# Swapping side chains in a nanobody against a GyrI-like protein

The target was a bacterial GyrI-like small molecule binding domain-containing protein.

Target sequence: MAEQKFDFKKEFKNIYLQKTQPVIVEVPPMTYLCVDGKGNPNTTQEYKDALAILYGLSYTIKMSKMDGTQPVGYFDYVVPPLEGLWWMENGEGFDGIHITDKTRFCWTSMIGLPSFVNEGILEQAKEKLHKKNPELDLSRAHMEIMEEGLCAQIMHLGSYDDEPGTILQMKEFLEKEGYITDINEKRRHHEIYFNDPRKTAPEKLKTIIRHPVRKV

Starting nanobody: QVQLVESGGALVQPGGSLRLSCAASGFFSSIDVFRWYRQAPGKEREWVAGIMLFNGDTSYEDSVKGRFTISRDDARNTVYLQMNSLKPEDTAVYYCAKADIFGRGISKEYWGQGTQVTVSS

Co-folded model of the target and the binder:
Amino acid sequence: MAEQKFDFKKEFKNIYLQKTQPVIVEVPPMTYLCVDGKGNPNTTQEYKDALAILYGLSYTIKMSKMDGTQPVGYFDYVVPPLEGLWWMENGEGFDGIHITDKTRFCWTSMIGLPSFVNEGILEQAKEKLHKKNPELDLSRAHMEIMEEGLCAQIMHLGSYDDEPGTILQMKEFLEKEGYITDINEKRRHHEIYFNDPRKTAPEKLKTIIRHPVRKV
Amino acid sequence: QVQLVESGGALVQPGGSLRLSCAASGFFSSIDVFRWYRQAPGKEREWVAGIMLFNGDTSYEDSVKGRFTISRDDARNTVYLQMNSLKPEDTAVYYCAKADIFGRGISKEYWGQGTQVTVSS
Repeated sequence: MAEQKFDFKKEFKNIYLQKTQPVIVEVPPMTYLCVDGKGNPNTTQEYKDALAILYGLSYTIKMSKMDGTQPVGYFDYVVPPLEGLWWMENGEGFDGIHITDKTRFCWTSMIGLPSFVNEGILEQAKEKLHKKNPELDLSRAHMEIMEEGLCAQIMHLGSYDDEPGTILQMKEFLEKEGYITDINEKRRHHEIYFNDPRKTAPEKLKTIIRHPVRKV
Repeated sequence: QVQLVESGGALVQPGGSLRLSCAASGFFSSIDVFRWYRQAPGKEREWVAGIMLFNGDTSYEDSVKGRFTISRDDARNTVYLQMNSLKPEDTAVYYCAKADIFGRGISKEYWGQGTQVTVSS
């Protein structure tokens, strides 16, 4: 077998492109491991637990080759970046420009899954992880295929609280190019995180911001 | 609330070895990230190494790569920095830090008081 692993960033170059100028992209159907929740990501245990579930299950599946328990159809891959969908509960805590109450965040935290993963494989991974970490509530995790379609995206550099400036830059680009943002109950604000938690300082954060769009 | 206590700093000869310890209050979370920093007199604090507890992945600043090893002992709630082939340039106060920088979750970094390492003949 080839030494190279399947890498989402190589196979889906356009949707992981780290450019500080806005671009229009067509996002193909993507399969995600997902955990839903609410509350301030800086303070709530619910968010920390969601991330522990996502990484625990993703690496249980990825590392199954090491003990010979890899599922049928398994191929080695690079676990893709953490992603998230974000919206405000009833639109509250947002003044039209800035988030004013982060406790009103609703979110879906998610990590991309390779094509060989099905519900049976996920359930096996949950059984294995439960033995290692019985305190995690793995019923919170589900698989979802997302069809985002036509979107715009831009790399945001720095603090999440500074995102309004980057989002304005993207909106100006959309107006110039004949598009409009199409965020609604089914099409959410999407972030992809390129941070290295072992070393990245908060002021050097890198985040792709992706918004659904439609042509006007 | 997390408390971190560094220990193990000492005076050592060039080429010597030293192991620093960082004892943490409470139990480790699988998503905890620990980092070592150092600060030489008159200089800014610099990152040295980090470990992601969830999978054991480590990363090192270029000047210490191959000489320093970060590790953990979950049973003791302790993170270590094994320092080999020490050089006078490694002289600094070493700090352990805990951070949660995953996704949007940016929690306050918790810091210890530091432990002095001096490399001198």

Every complex described here was modelled, and every binding outcome was predicted from those models rather than measured.

## Step 1: R35N

R35, in the binder's CDR1, hydrogen-bonded to the target backbone at P197, R198 and T200 and lay against R198 and K199. With asparagine there, computed binding went down sharply, and the nanobody could no longer be placed reliably. Asparagine was probably too short to reach that loop. The starting design remained the current lead.

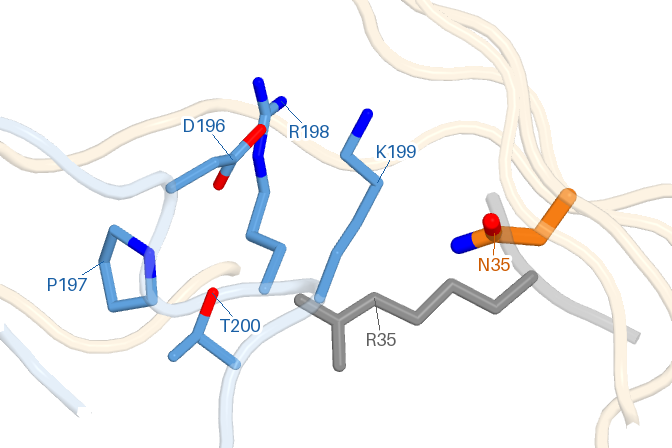
R35N beside target residues D196 to T200, with the old side chain in gray, the new one in orange and the target's residues in blue. Dashes in these pictures mark polar contacts in a single prediction; the discussion ignores those that don't recur across predictions.

## Step 2: R104E

The binder's R104, in CDR3, sat among target P41, W86, Y160 and Y193, formed salt bridges with E163 and E191, and hydrogen-bonded through its backbone to Y47. Reversing its charge was predicted to be very harmful. No dependable binding mode emerged, plausibly because the new carboxylate would have faced the target's glutamates.

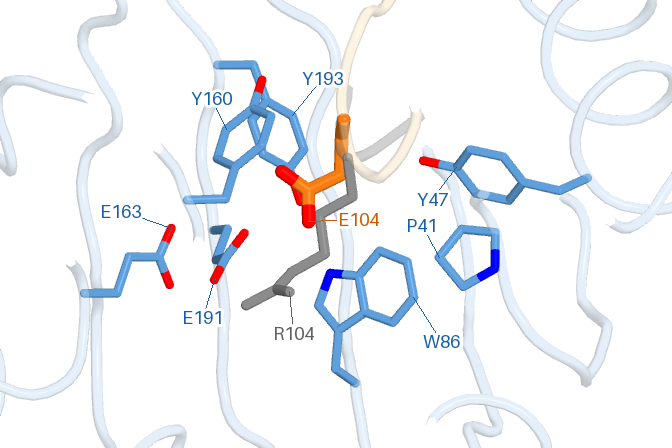
R104E among target P41, Y47, W86, Y160, E163, E191 and Y193.

## Step 3: I51W+R104Y+I106H

In the binder's CDR2, I51 only grazed target R198. In CDR3, R104 occupied its acidic, aromatic site, while I106 touched target Y160 and P202 and made a backbone hydrogen bond to N42. Predicted affinity was lower for the combination.

W51 still just grazed R198, and H106 brushed target N42 and Y160. Y104 contacted target P41, W86, I99, F105 and E191, without arginine's salt bridges. The binder's D100 also lost its bridge to target K48, and its I101 shifted from target P202 to P197. Lost charge pairing was a likely cost, although no single swap could be blamed.

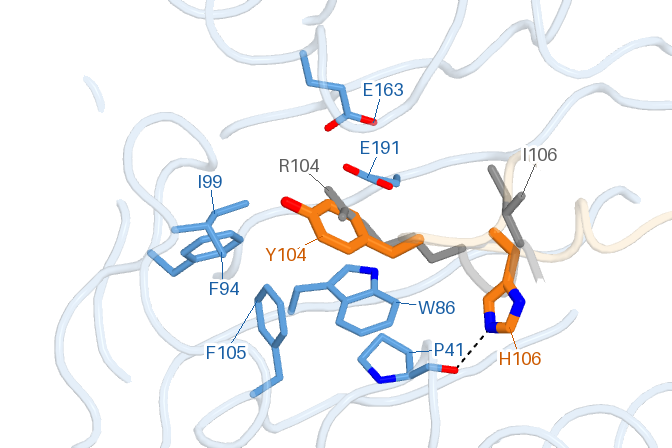
R104Y+I106H with target residues including P41, W86, F105, E163 and E191.

## Step 4: V33A

V33 of the binder's CDR1 rested against target P197. Trimming it to alanine was predicted to impair binding severely, and the model settled on no trustworthy complex. Valine's branched methyl groups seemed to provide a nonpolar seat for the proline ring that alanine could not.

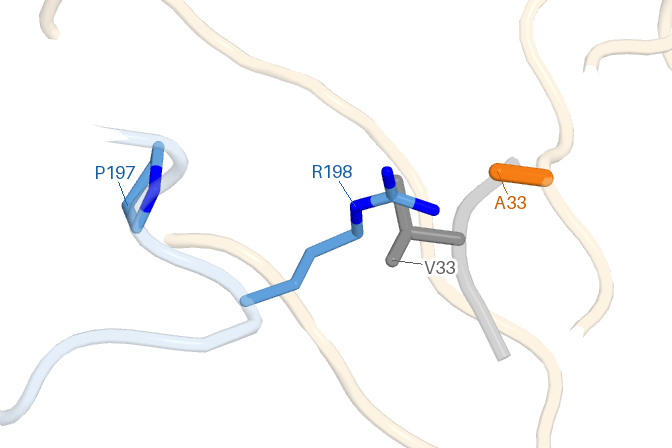
V33A next to target P197 and R198.

## Step 5: F54Y

The binder's F54, in CDR2, leaned on the target helix at Y55 and Y59. Adding a hydroxyl was predicted to be harmless but brought no gain, so the current lead stood.

Y54 kept both partners, as might be expected of so similar a ring. Elsewhere, binder I101 traded target P202 for P197, and binder F102 let go of target L51.

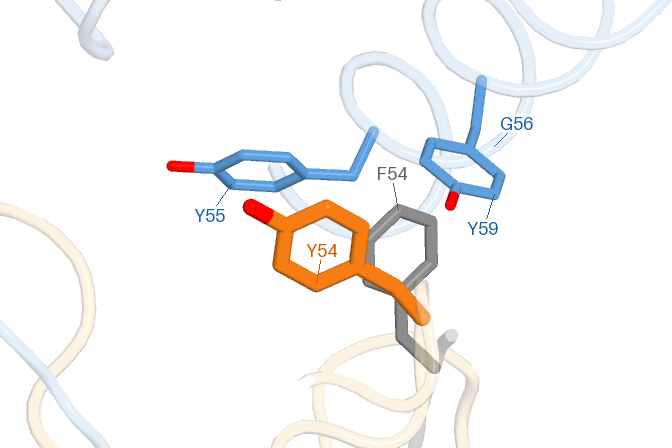
F54Y alongside target Y55, G56 and Y59.

## Step 6: M52G

M52, in the binder's CDR2, lay across target P197 and R198. Predicted affinity was far lower with glycine, and the nanobody's position became uncertain. Removing the side chain probably left a gap against the target loop, and may also have made CDR2 more flexible.

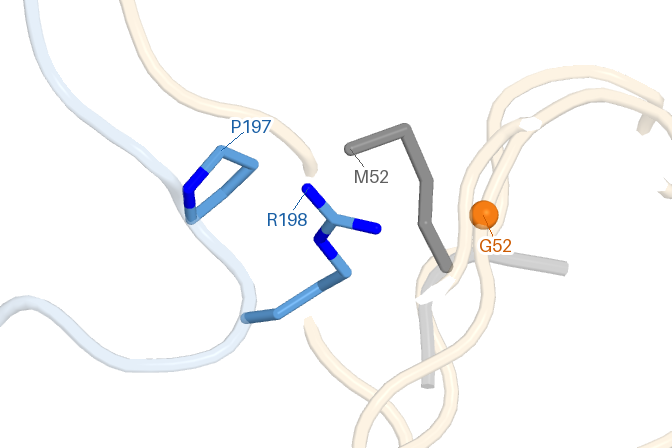
M52G facing target P197 and R198.

## Step 7: S30N+I31W+D100Q

In the binder's CDR1, S30 skimmed target A52 and N133, and I31 contacted target K48 and A52. D100 of CDR3 formed a salt bridge with that same lysine. Together, the swaps were predicted to impair binding.

N30 found no consistent partner, W31 lay against target L51, and Q100 offered K48 a hydrogen bond in place of the salt bridge. Binder D57 gained packing and a salt bridge with target R198, but binder R35 lost its bond to that residue's backbone, and binder F102 left target P197. The bulky tryptophan may have shifted the interface, though its effect was not isolated.

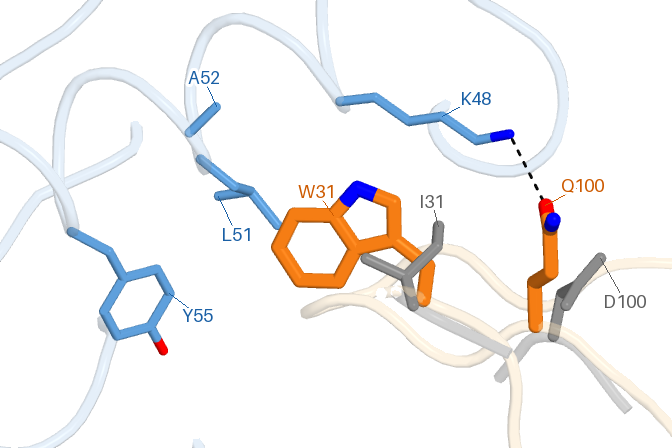
I31W+D100Q near target K48, L51, A52 and Y55, with the old binder laid onto the new pose.

## Step 8: S30I

This swap changed only the binder's S30, with its glancing contacts to target A52 and N133. Computed binding went up, and the S30I design became the current lead.

I30 nestled against A52, Y55 and G56 on the target helix and reached N133 in a nearby loop. Alanine and glycine leave room on a helix surface, and isoleucine apparently filled space that the small, polar serine had left open.

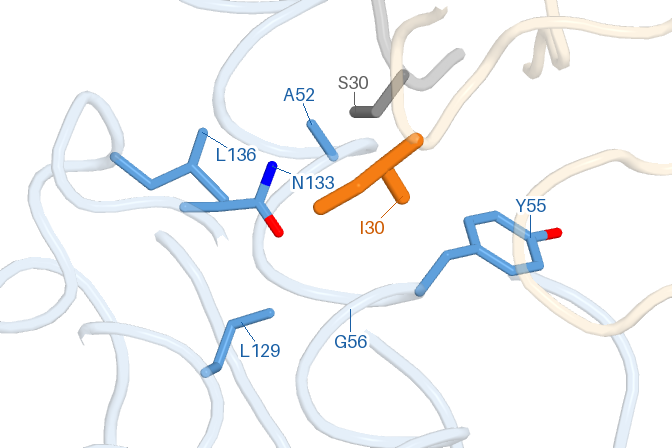
S30I amid target A52, Y55, G56, L129, N133 and L136.

## Step 9: I30E

The binder's new I30, seated against target A52, Y55, G56 and N133, was swapped for glutamate. This was predicted to be strongly harmful. E30 made only faint contact with target G56, L129, K132 and N133. A carboxylate is costly to strip of water, which probably made it a poor match for this largely nonpolar patch. Isoleucine stayed.

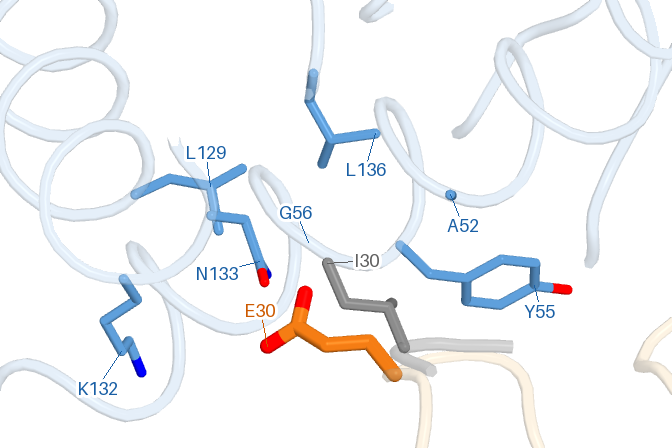
I30E with target residues including A52, Y55, G56, K132 and N133.

## Step 10: I106Y

In the current lead, I106 of CDR3 rested on target N42. Tyrosine left predicted affinity about where it was, and the swap was not adopted. Y106 contacted target P202 instead, while binder I30 lost touch with target G56. The position appeared able to accommodate a larger side chain by exchanging one contact for another.

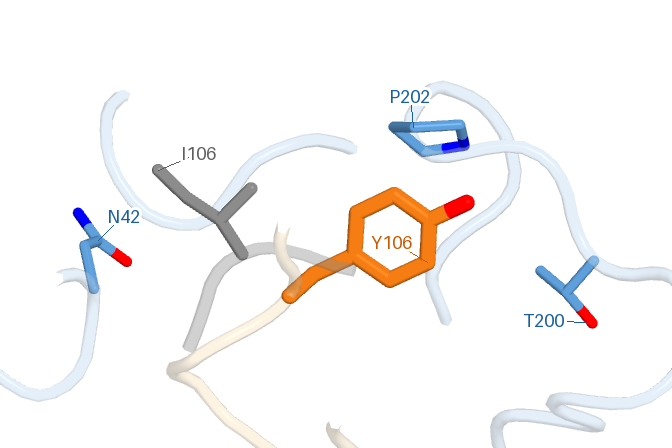
I106Y with target N42, T200 and P202.

## Step 11: N55D

N55, in the binder's CDR2, lay against target Y59 and hydrogen-bonded to it. Computed binding hardly moved with aspartate, leaving the current lead in place.

D55 still touched Y59 but lost the hydrogen bond. Meanwhile, binder D57 picked up a salt bridge to target R198, and binder F102 met target T200, gains that may have offset the loss.

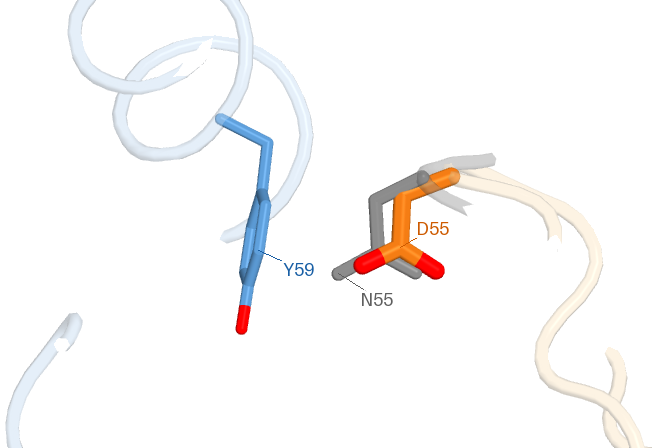
N55D beside target Y59.

## Step 12: R104I

The binder's R104 still paired with target E163 and E191, touched P41, W86, Y160 and Y193, and bonded through its backbone to Y47. Isoleucine was predicted to impair binding greatly.

I104 retained only W86. Binder G103 also lost its backbone hydrogen bond to target Y160, and binder I30 came away from target G56 and N133. Taken with the glutamate and tyrosine variants, this suggested that the site needed a long, positively charged side chain.

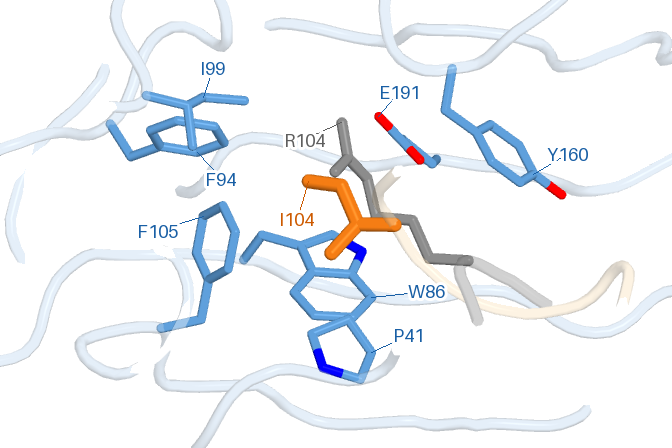
R104I among target residues including P41, W86, Y160 and E191.

## Step 13: D57S

D57 of the binder's CDR2 made only marginal contact with target R198. With serine, predicted affinity was much lower.

S57 had no stable target contact, and binder I30 lost target G56 and N133. These contacts did not readily explain so large a drop. Attraction between the aspartate and R198 might have mattered, given the salt bridge seen in steps 7 and 11.

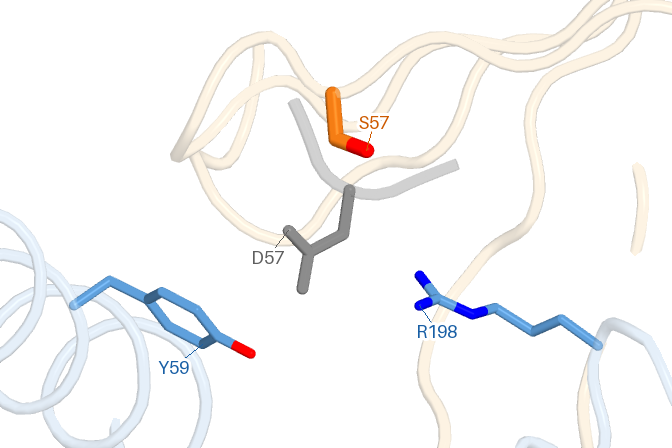
D57S near target Y59 and R198.

## Step 14: V33Q

The binder's V33, still against target P197, was swapped for the longer, polar glutamine. Computed binding went down steeply, and no convincing arrangement of the complex remained. Since alanine had also fared badly, the likeliest reading was a snug nonpolar space suited to valine's size.

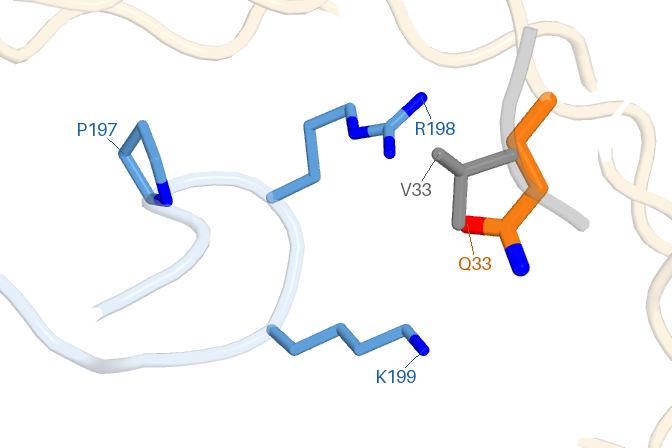
V33Q by target P197, R198 and K199.

## Step 15: R35K

In the current lead, R35 hydrogen-bonded to the backbone of target P197 and ran alongside R198 and K199. Lysine was predicted to be highly harmful, leaving the docking unresolved.

Positive charge alone was evidently insufficient. Arginine's flat guanidinium group probably offered a reach and hydrogen-bond geometry that neither lysine nor asparagine could reproduce.

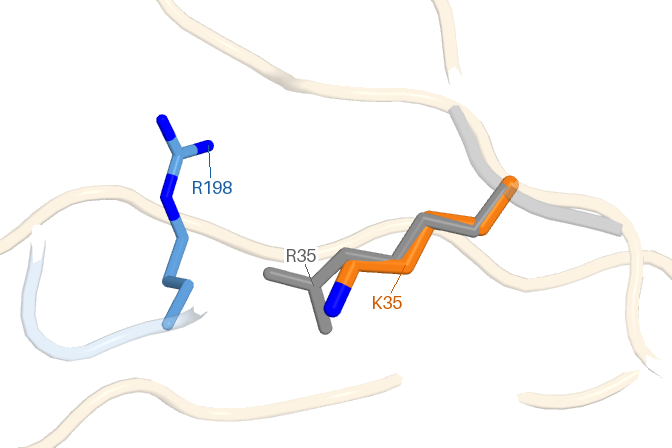
R35K near target R198, with the old binder superimposed on the new pose.

## Step 16: F54V+D100E+I106Y

In the current lead, F54 touched target Y59, D100 paired with target K48, and I106 contacted target N42. Predicted affinity was much higher with these swaps, and this design became the current lead.

V54 met both Y55 and Y59 on the target helix, E100 kept the salt bridge, and Y106 lay against N42. Binder R104 lost its contact with target P41. Such modest changes did not account for the size of the gain. Valine may have fitted the helix more closely, or glutamate reached the lysine more easily. I106Y had been neutral alone, which pointed toward the other swaps or to the combination.

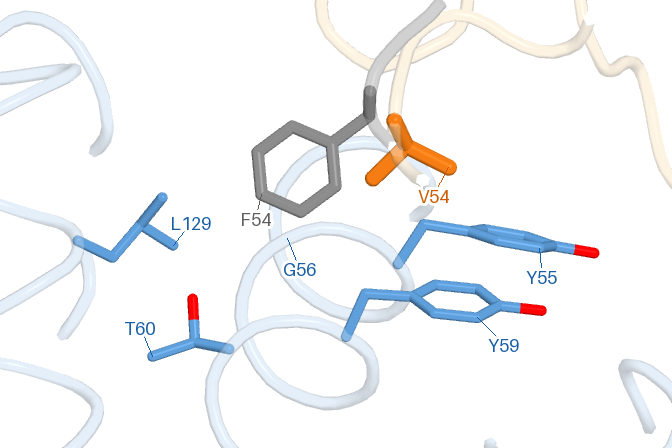
F54V with target Y55, G56, Y59, T60 and L129.

## Step 17: R35H+G50Q+S59Q

The binder's R35 now hydrogen-bonded to the target backbone at P197 and K199 and contacted R198 and K199. In CDR2, G50 lightly brushed target R198, and S59 rested against it. The combined swaps were predicted to be very harmful and were dropped.

The complex was too uncertain for new contacts to be assigned. Losing R35 could have sufficed, judging by steps 1 and 15, but the glutamines might also have crowded the target loop.

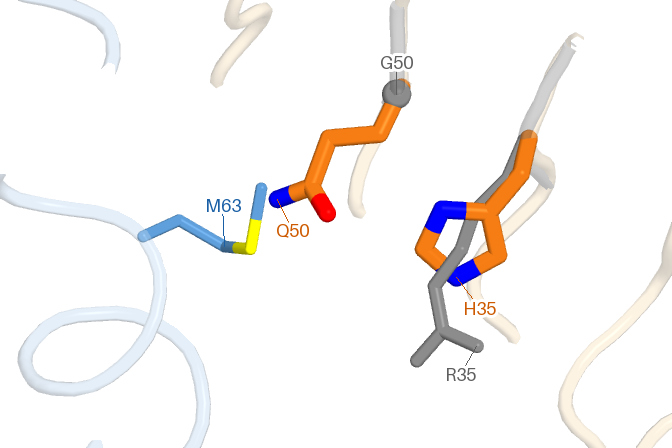
R35H+G50Q near target M63, with the old binder overlaid on the new pose.

## The resulting design

The best design came from step 16 and carried S30I+F54V+D100E+I106Y. Its predicted affinity was far higher than the starting nanobody's, and its interface was modelled with confidence.

Final sequence: QVQLVESGGALVQPGGSLRLSCAASGFFSIIDVFRWYRQAPGKEREWVAGIMLVNGDTSYEDSVKGRFTISRDDARNTVYLQMNSLKPEDTAVYYCAKAEIFGRGYSKEYWGQGTQVTVSS

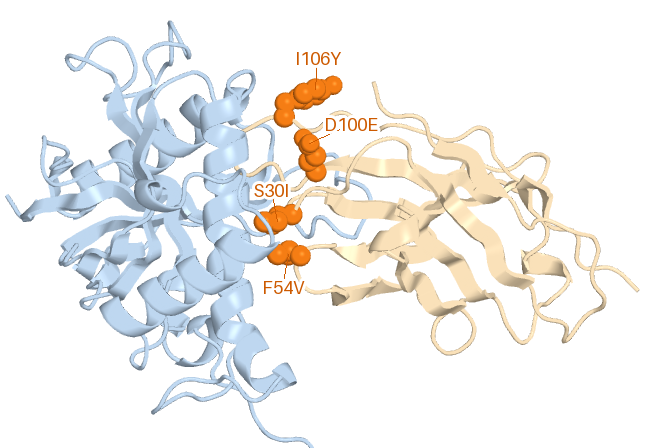
The whole final complex, with the target in pale blue, the binder in pale orange and side chains that differ from the start as orange spheres.

## What the predictions favored

The predictions favored a close grip on the target loop from P197 to T200. On the binder, that meant arginine at 35 to bond with the loop's backbone, and nonpolar V33 and M52 to cradle the proline. The binder's Y37, W47, T58 and S59 also met this loop, though none was tested alone. Aspartate was strongly preferred to serine at 57, despite its slight contact.

The other anchor was the binder's R104, whose length and charge suited the site formed by target W86, Y160, Y193, E163 and E191.

Along the target helix from K48 to Y59, the models favored a branched hydrophobic residue at binder position 30, the only single swap predicted to be helpful. Every lead also kept an acidic residue at binder position 100, opposite target K48. Binder positions 54, 55 and 106 allowed more variety, and V54, E100 and Y106 were favored as a set.

The predictions argued against replacing either binder arginine, at 35 or 104, and even lysine did not serve at 35. They also disfavored a smaller or a longer polar residue at 33, loss of the side chain at 52, and a negative charge at 30.